The target is the bacterial medium/long-chain acyl-CoA thioesterase YigI.

Target sequence: MIVSDADYELKVRSSFDKQNLMKTLGAQLVAVGPGTCEIELPFSSSLGQQHGFLHAGATTSIADSAAGYAAYTLTPKGSSVLTTELKINLLSPAQGERFFARAEVLKAGKTLTVVTSKVFAVQKGQEKLCAFLTASIMTVPHAETI

Starting minibinder: SDDDDDDLSSGSLEGRERRYARIIRDFRRIARELKKKHGGKDPEETERIYLAALRLAMAKHGITNYTIH

Folding the sequences together gives this model.
Amino acid sequence: MIVSDADYELKVRSSFDKQNLMKTLGAQLVAVGPGTCEIELPFSSSLGQQHGFLHAGATTSIADSAAGYAAYTLTPKGSSVLTTELKINLLSPAQGERFFARAEVLKAGKTLTVVTSKVFAVQKGQEKLCAFLTASIMTVPHAETI
Amino acid sequence: SDDDDDDLSSGSLEGRERRYARIIRDFRRIARELKKKHGGKDPEETERIYLAALRLAMAKHGITNYTIH
Repeated sequence: MIVSDADYELKVRSSFDKQNLMKTLGAQLVAVGPGTCEIELPFSSSLGQQHGFLHAGATTSIADSAAGYAAYTLTPKGSSVLTTELKINLLSPAQGERFFARAEVLKAGKTLTVVTSKVFAVQKGQEKLCAFLTASIMTVPHAETI
Repeated sequence: SDDDDDDLSSGSLEGRERRYARIIRDFRRIARELKKKHGGKDPEETERIYLAALRLAMAKHGITNYTIH
């Protein structure tokens, strides 16, 4: 993947730091690259459903944010990205000490970028894929190009 | 011999790209109109104008909820 904005990592980190939901969840931005983004979420009982697994809402939130930021790395300076559609498949119990959402762009277009995001549960050093998300990301152009 | 079971205009990747392109075209038109009426005197007002234009363009095409990253 080729970036058009040399400051892509800085813009992603700046946006992530302003995401109140990521703060509420305790999520951390751990890696950003061309067309990729990785978000870590430590498990907390406050994020658990009634049987102690990570609630699907938390799983979906980190998967979607990782997908949006993966797309954001490839967009021109000053543009914005929006998730307009997503689908998540919950593949196995989200049981673990921490979770990683790893997103990568599947196809980058001028207006539509398709992104995949995989969520892994980590327990005792072992990773298991627990969810798979696809997202449609719309790119909105920079205001100065109008 | 071809099945007529495929509607590529609304659900396909190509159809979704065309829909987004129409939204962007409307966004640019609305943004120009609002900027002409209200004047872009400073960056904050210009940003508010563009966000309003985006909301109007998205709503025109039935998209009223989305996540900005």

Every structure and every effect on binding described here was computed, not measured.

## Trial 1

Three binder mutations came together: A to G at position 31, R to G at position 32 and M to R at position 58. In helix 1, A31 rested on target I146 and R32 grazed it, while M58 in helix 2 lay against target M138.

Predicted affinity decreased sharply, and the starting design remained the incumbent. No reliable bound pose emerged. The glycines may have loosened the helix, and arginine may have brought a charge into a nonpolar contact.

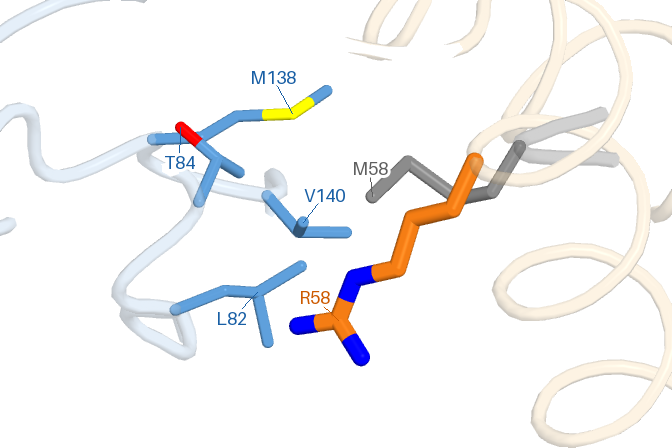
M to R at position 58, overlaid on the earlier pose near target L82, T84, M138 and V140, with the old side chain gray, the new one orange and target residues blue. Throughout, dashed lines are the polar contacts of just the one model drawn; a bond that most other predictions lack is treated as absent in the text.

## Trial 2

Helix 1 received L to A at position 13 and Y to A at position 20. L13 had touched target K107 and L112. Y20 had hydrogen-bonded to target T84 and nestled among T84, T111, L112 and M138.

The pair was predicted to be harmful. A13 made no lasting contact, A20 reached only target T111, and binder R16 lost its bonds to target E85 and S136. The alanines were probably too small to cover this surface.

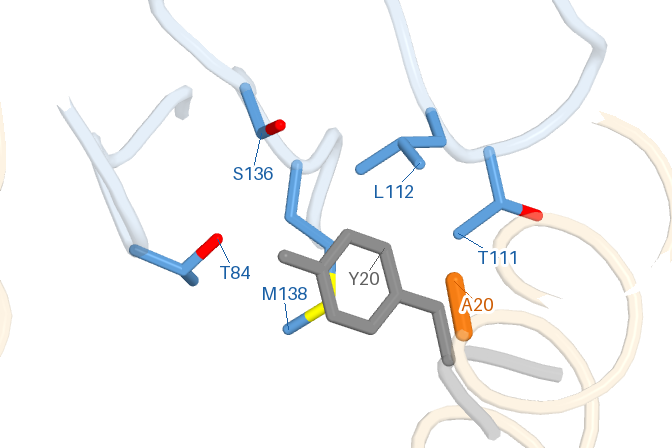
Y to A at position 20, with target T84, T111, L112 and M138.

## Trial 3

This trial combined Y to R at position 20, R to F at position 28 and A to V at position 31. Y20 had occupied the patch around target L112 and M138, while R28 and A31 met target I146.

The variant underperformed badly in silico and could not be placed with confidence. A charged arginine may suit the tyrosine's largely nonpolar site poorly, although the other mutations could have contributed.

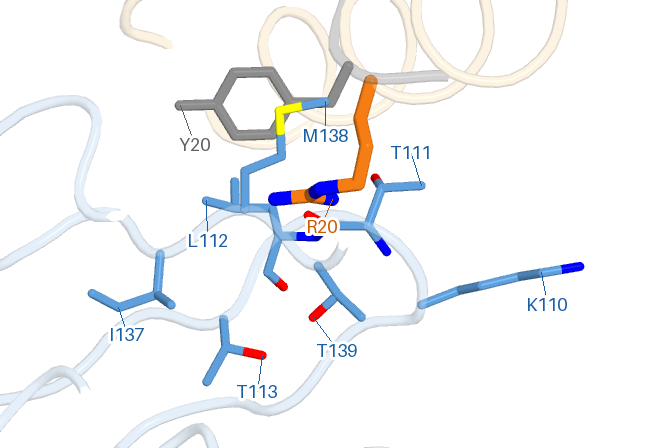
Y to R at position 20, overlaid on the earlier pose near target T111, L112 and M138.

## Trial 4

The mutations were I to K at position 23 and R to M at position 28, where helix 1 had contacted target M138 and I146, respectively.

Predicted affinity was lower than the incumbent's. K23 still met target M138 and M28 added target P141, but binder F27 lost target I146. Placing a charged lysine beside a methionine may have cost more than the new contacts returned.

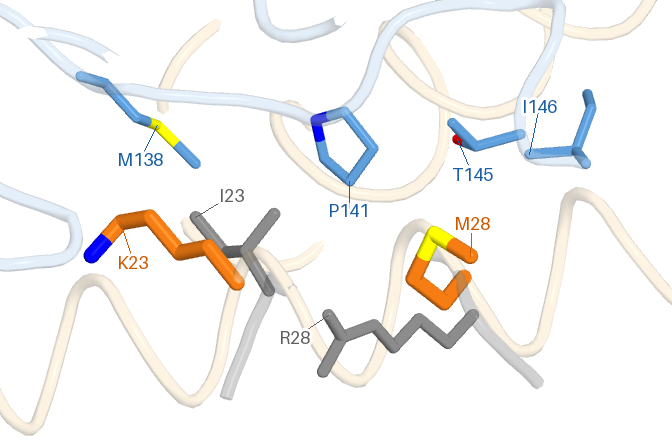
R to M at position 28 and I to K at position 23, with target M138, P141 and I146.

## Trial 5

L to I at position 13 and R to K at position 16 accompanied I to L at position 68, in the binder's terminal loop. L13 had touched target K107 and L112, and I68 target L82. R16 had formed a salt bridge with target E85 and a hydrogen bond to S136.

Predicted affinity increased, and this variant became the incumbent. K16 preserved both polar bonds and also leaned on target L112, I13 kept only L112, and L68 stayed on target L82. These conservative mutations may have refined the fit, but none could be credited alone.

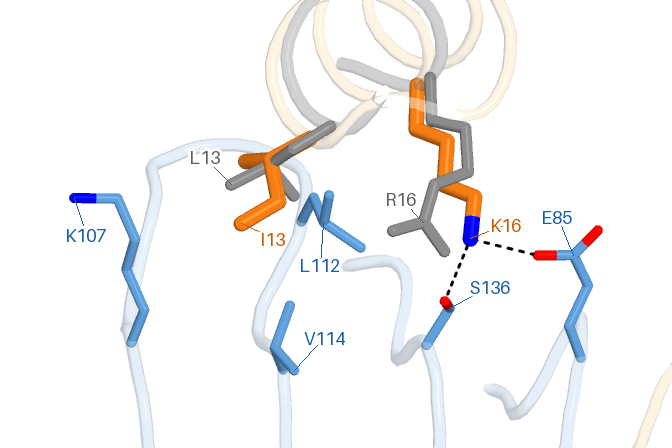
R to K at position 16 and L to I at position 13, with target E85, K107, L112 and S136.

## Trial 6

Next came I to V at position 13 and M to N at position 58. I13 had contacted target L112, and M58 had spanned target L82 and M138.

The combination was expected to reduce affinity greatly, and it gave no dependable pose. Short, polar asparagine was probably a poor substitute between two hydrophobic residues, and valine may also have lacked reach.

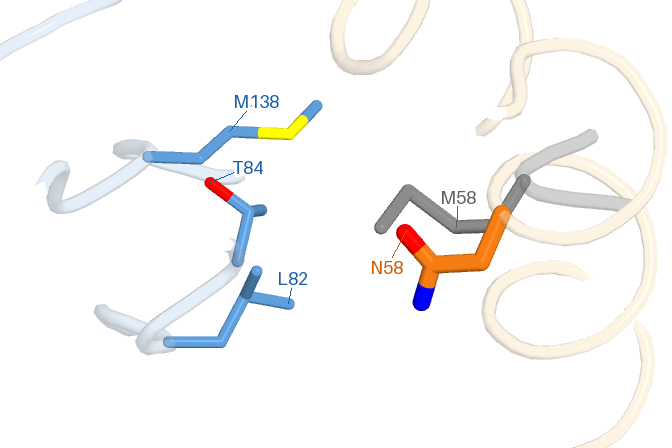
M to N at position 58, overlaid on the earlier pose near target L82, T84 and M138.

## Trial 7

Y to W at position 20 was paired with I to L at position 23. Both old residues had touched target M138, and Y20 also hydrogen-bonded to target T84.

The variant underperformed in silico. L23 kept its contact, and W20 spread onto target S136 and I137 but made no hydrogen bond to T84. Binder K16 lost its bond to target S136, and binder I24 left target T111 and M138 for V140. The larger ring may have displaced its neighbors.

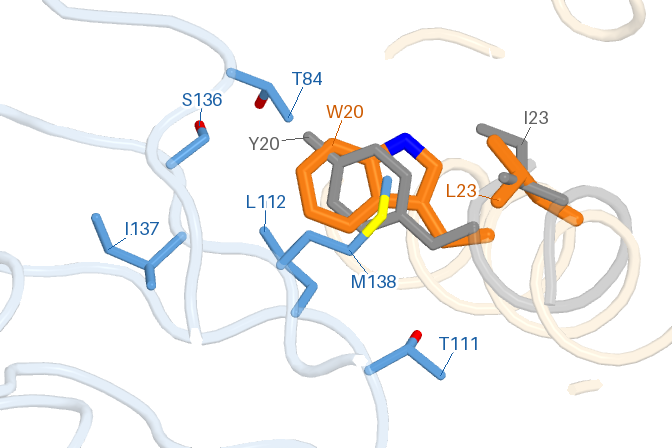
Y to W at position 20 and I to L at position 23, with target T84, S136, I137 and M138.

## Trial 8

This trial made K to R at position 16 and E to G at position 47. K16 had engaged target E85, L112 and S136, whereas E47 in helix 2 had no regular partner.

The mutations were predicted to be harmless but offered no clear gain, so the incumbent stayed. R16 reproduced the lysine's contacts and G47 made no persistent ones. Either positive side chain seemed able to pair with target E85.

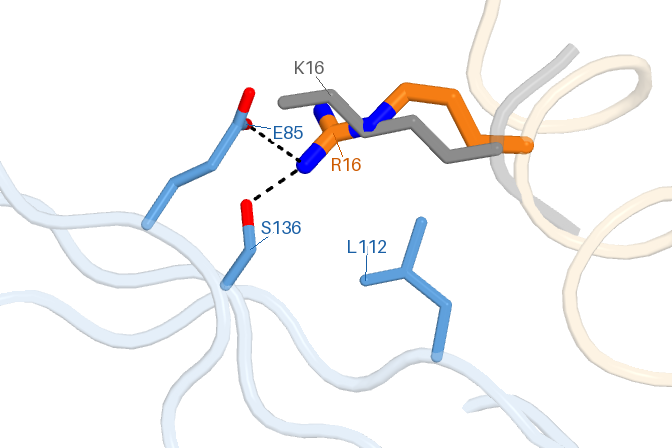
K to R at position 16, with target E85, L112 and S136.

## Trial 9

The mutations were I to M at position 24, F to E at position 27 and L to Q at position 54. I24 had touched target T111, M138 and P141; F27, target V140, P141 and I146; and L54, target V140.

Predicted affinity was far lower, with no trustworthy model of the complex. Glutamate and glutamine both favor water, so they plausibly disrupted the hydrophobic cluster around target V140.

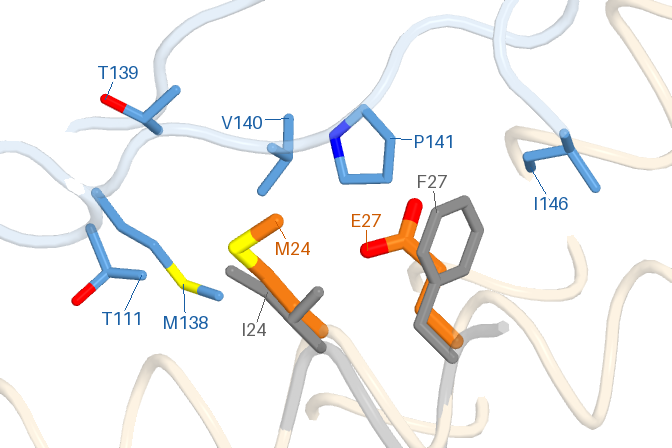
I to M at position 24 and F to E at position 27, with target M138, V140, P141 and I146.

## Trial 10

E to Y at position 17 joined T to Y at position 67 and L to F at position 68. E17 had touched target L112 and bonded through its backbone to T111. T67 shared a backbone hydrogen bond with target T83, and L68 lay on target L82.

The set was predicted to be harmful. Both backbone bonds survived, Y67 added a hydrogen bond to target D64, and F68 reached target S80. However, binder positions 13 and 17 both lost target L112, which may have outweighed the loop's gains.

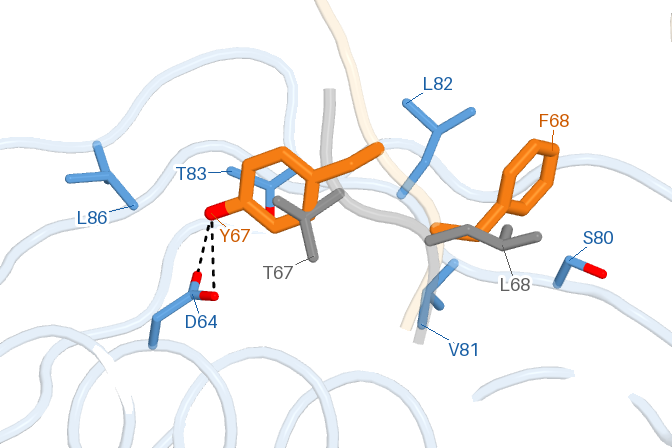
T to Y at position 67 and L to F at position 68, with target D64, S80, L82 and T83.

## Trial 11

This variant carried A to L at position 21, L to A at position 54 and Y to L at position 66. A21 had only brushed target T111, while L54 rested on target V140 and Y66 on target L82.

Predicted affinity decreased steeply, leaving the pose uncertain. Crowding at position 21 or lost hydrophobic bulk at positions 54 and 66 could have been responsible.

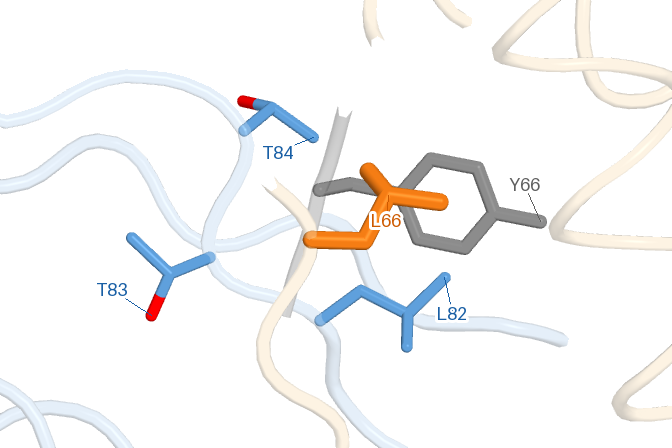
Y to L at position 66, with target L82, T83 and T84.

## Trial 12

Helix 2 received E to K at position 47 and Y to A at position 50. E47 had lacked a stable contact, and Y50 had lain against target A143 and I146.

Predicted affinity was essentially unchanged, and the incumbent was retained. K47 found no consistent partner and A50 merely grazed target A143, suggesting that the tyrosine ring had contributed little here.

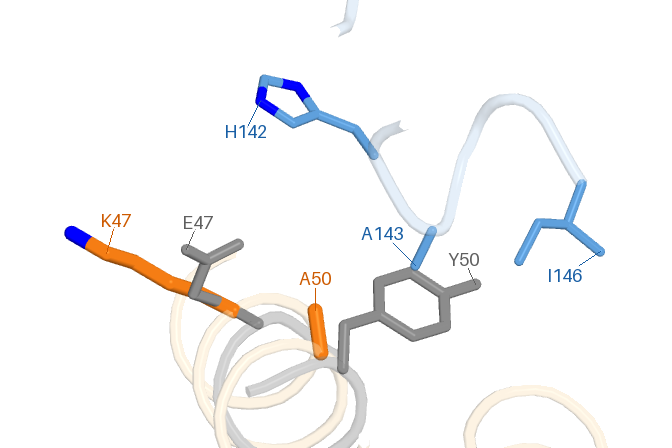
Y to A at position 50 and E to K at position 47, with target H142, A143 and I146.

## Trial 13

Y to W at position 20 was now combined with L to K at position 68. Y20 had sat among target T84, T111, L112 and M138, and L68 on target L82.

The pair was expected to reduce affinity. W20 bonded to the backbone of target T139 but lost T84 and L112. K68 kept target L82, and its backbone bonded to target Q19. Both tryptophan variants lost the hydrogen bonds to target T84 and S136, so tyrosine probably fitted this site better.

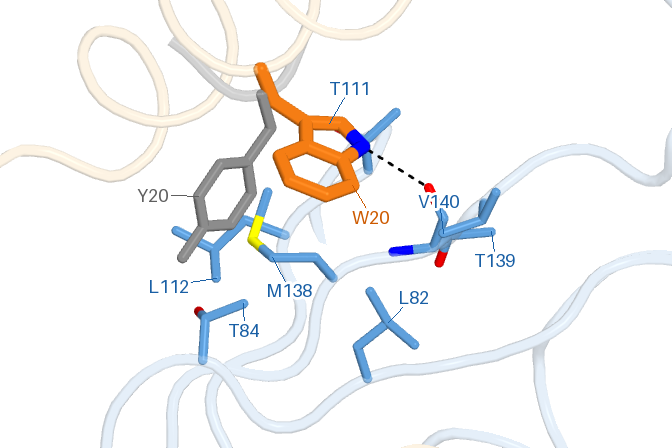
Y to W at position 20, with target T84, T111, L112, M138 and T139.

## Trial 14

The mutations were E to Q at position 17 and Y to F at position 50. E17 had contacted target T111 and L112, and Y50 target A143 and I146.

The variant roughly matched the incumbent in silico and was not adopted. Q17 kept only target L112, while F50 settled against target V140, H142 and A143. Neither the glutamate's charge nor the tyrosine's hydroxyl appeared essential.

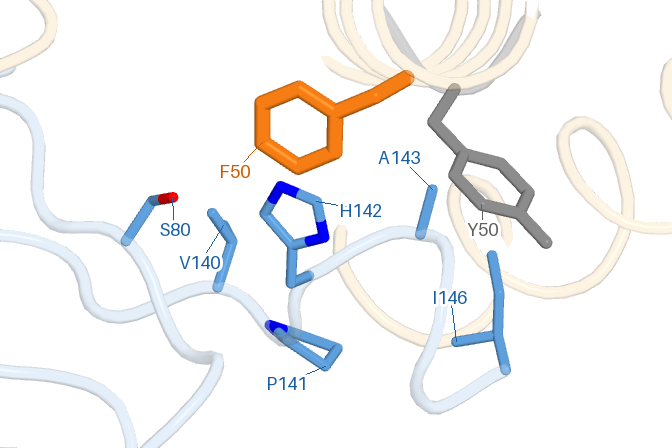
Y to F at position 50, with target V140, H142 and A143.

## Trial 15

R to E at position 28 came with L to N at position 54. R28 had lightly touched target P141, and L54 had rested on target V140.

These mutations were predicted to be very harmful, and no convincing pose was found. Every variant that replaced L54 had fared similarly, suggesting a need for hydrophobic bulk there. That position never changed alone, however, and the charge reversal may also have mattered.

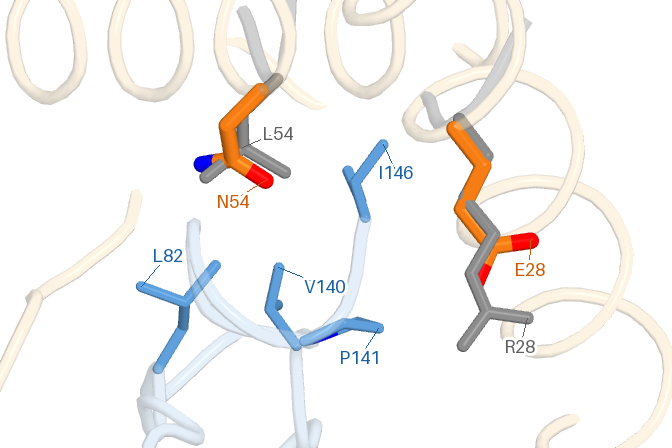
L to N at position 54 and R to E at position 28, with target L82, V140 and P141.

## Trial 16

This trial joined F to M at position 27 with Y to F at position 50. F27 had covered target V140, P141 and I146, and Y50 target A143 and I146.

The variant outperformed the incumbent in silico and replaced it. M27 kept target V140 and P141, F50 met target V140, H142 and A143, and binder L54 shifted to target L82. Since F50 had brought no gain alongside Q17, flexible methionine may have helped, either directly or by accommodating the new ring.

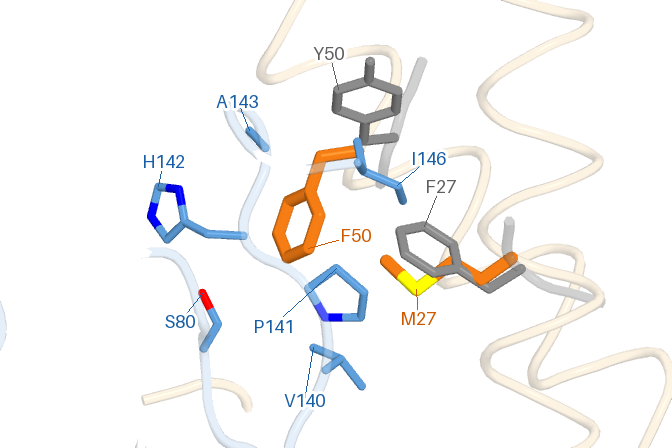
Y to F at position 50 and F to M at position 27, with target V140, P141, H142 and A143.

## Trial 17

A to R at position 31 was paired with N to Q at position 65. A31 had contacted target I146, while N65 in the loop skimmed target T84.

The pair was predicted to be helpful and was carried forward. R31 hydrogen-bonded to the backbone of target P141 and H142, whereas Q65 remained peripheral. Arginine's long reach to backbone carbonyls was the likelier explanation, though it was not tested alone.

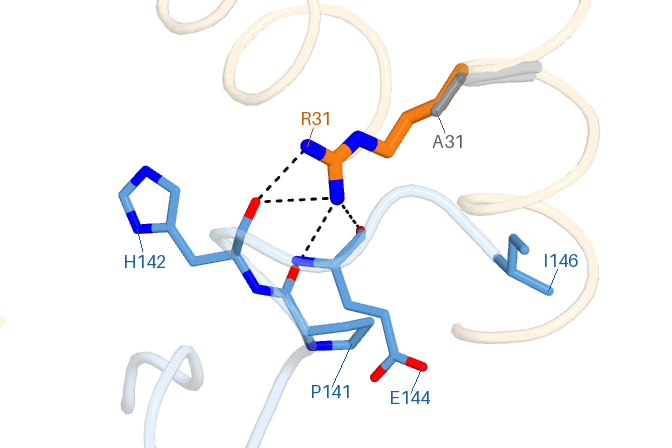
A to R at position 31, with target P141, H142, E144 and I146.

## Trial 18

Helix 1 received M to R at position 27 and R to Y at position 31. In the incumbent, M27 only brushed target V140 and P141, while R31 bonded to the backbone of target P141 and H142.

Predicted affinity decreased, so the incumbent stood. R27 made only glancing contacts and Y31 no lasting ones, and binder E47 lost a hydrogen bond to target H142. Losing these polar links probably loosened the hold on this end of the target.

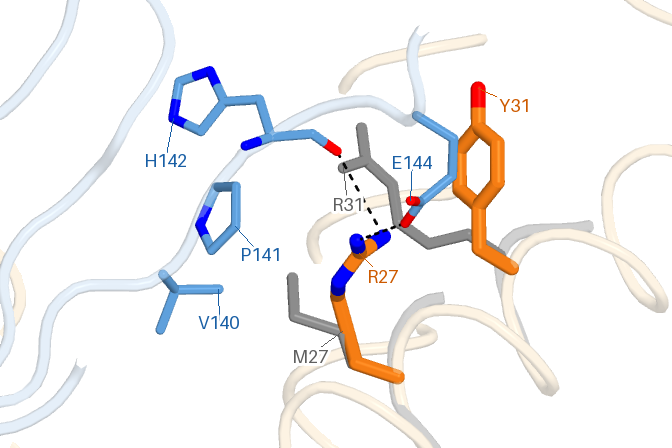
M to R at position 27 and R to Y at position 31, with target V140, P141 and H142.

## What the predictions favor

The best design came from trial 17 and also carried the mutations of trials 5 and 16. Its predicted affinity was far higher than the starting design's, and its interface was modelled with confidence.

Final sequence: SDDDDDDLSSGSIEGKERRYARIIRDMRRIRRELKKKHGGKDPEETERIFLAALRLAMAKHGITQYTLH

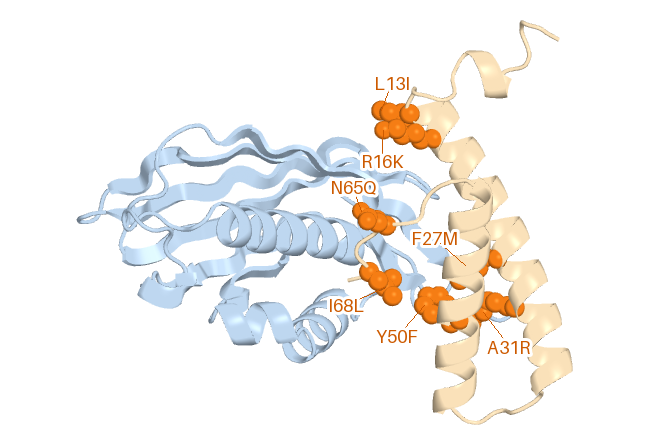
The final complex, with the target pale blue, the binder pale orange and side chains that differ from the start as orange spheres.

The predictions favored hydrophobic cover over target L82, L112, M138 and V140. On the binder, I13, Y20, I23 and I24 supplied it from helix 1, F50, L54 and M58 from helix 2, and Y66 and L68 from the loop. The strongest hints, all from combined mutations, pointed to tyrosine at position 20, with its hydrogen bond to target T84, and sizable nonpolar side chains at positions 54 and 58. Methionine at position 27 was favored together with phenylalanine at the otherwise tolerant position 50.

Around that core, the favored polar contacts were a positive residue at position 16 facing target E85 and arginine at position 31 reaching the backbone of target P141 and H142. Binder T67 and H69 also paired backbone to backbone with target T83 and V81.

The predictions argued against variants with charged or polar residues at positions 23, 27, 54 or 58, alanine at position 54, adjacent glycines in helix 1, or alanine, arginine or tryptophan at position 20. Larger aromatic side chains did not raise predicted affinity when their new contacts came at the expense of existing ones.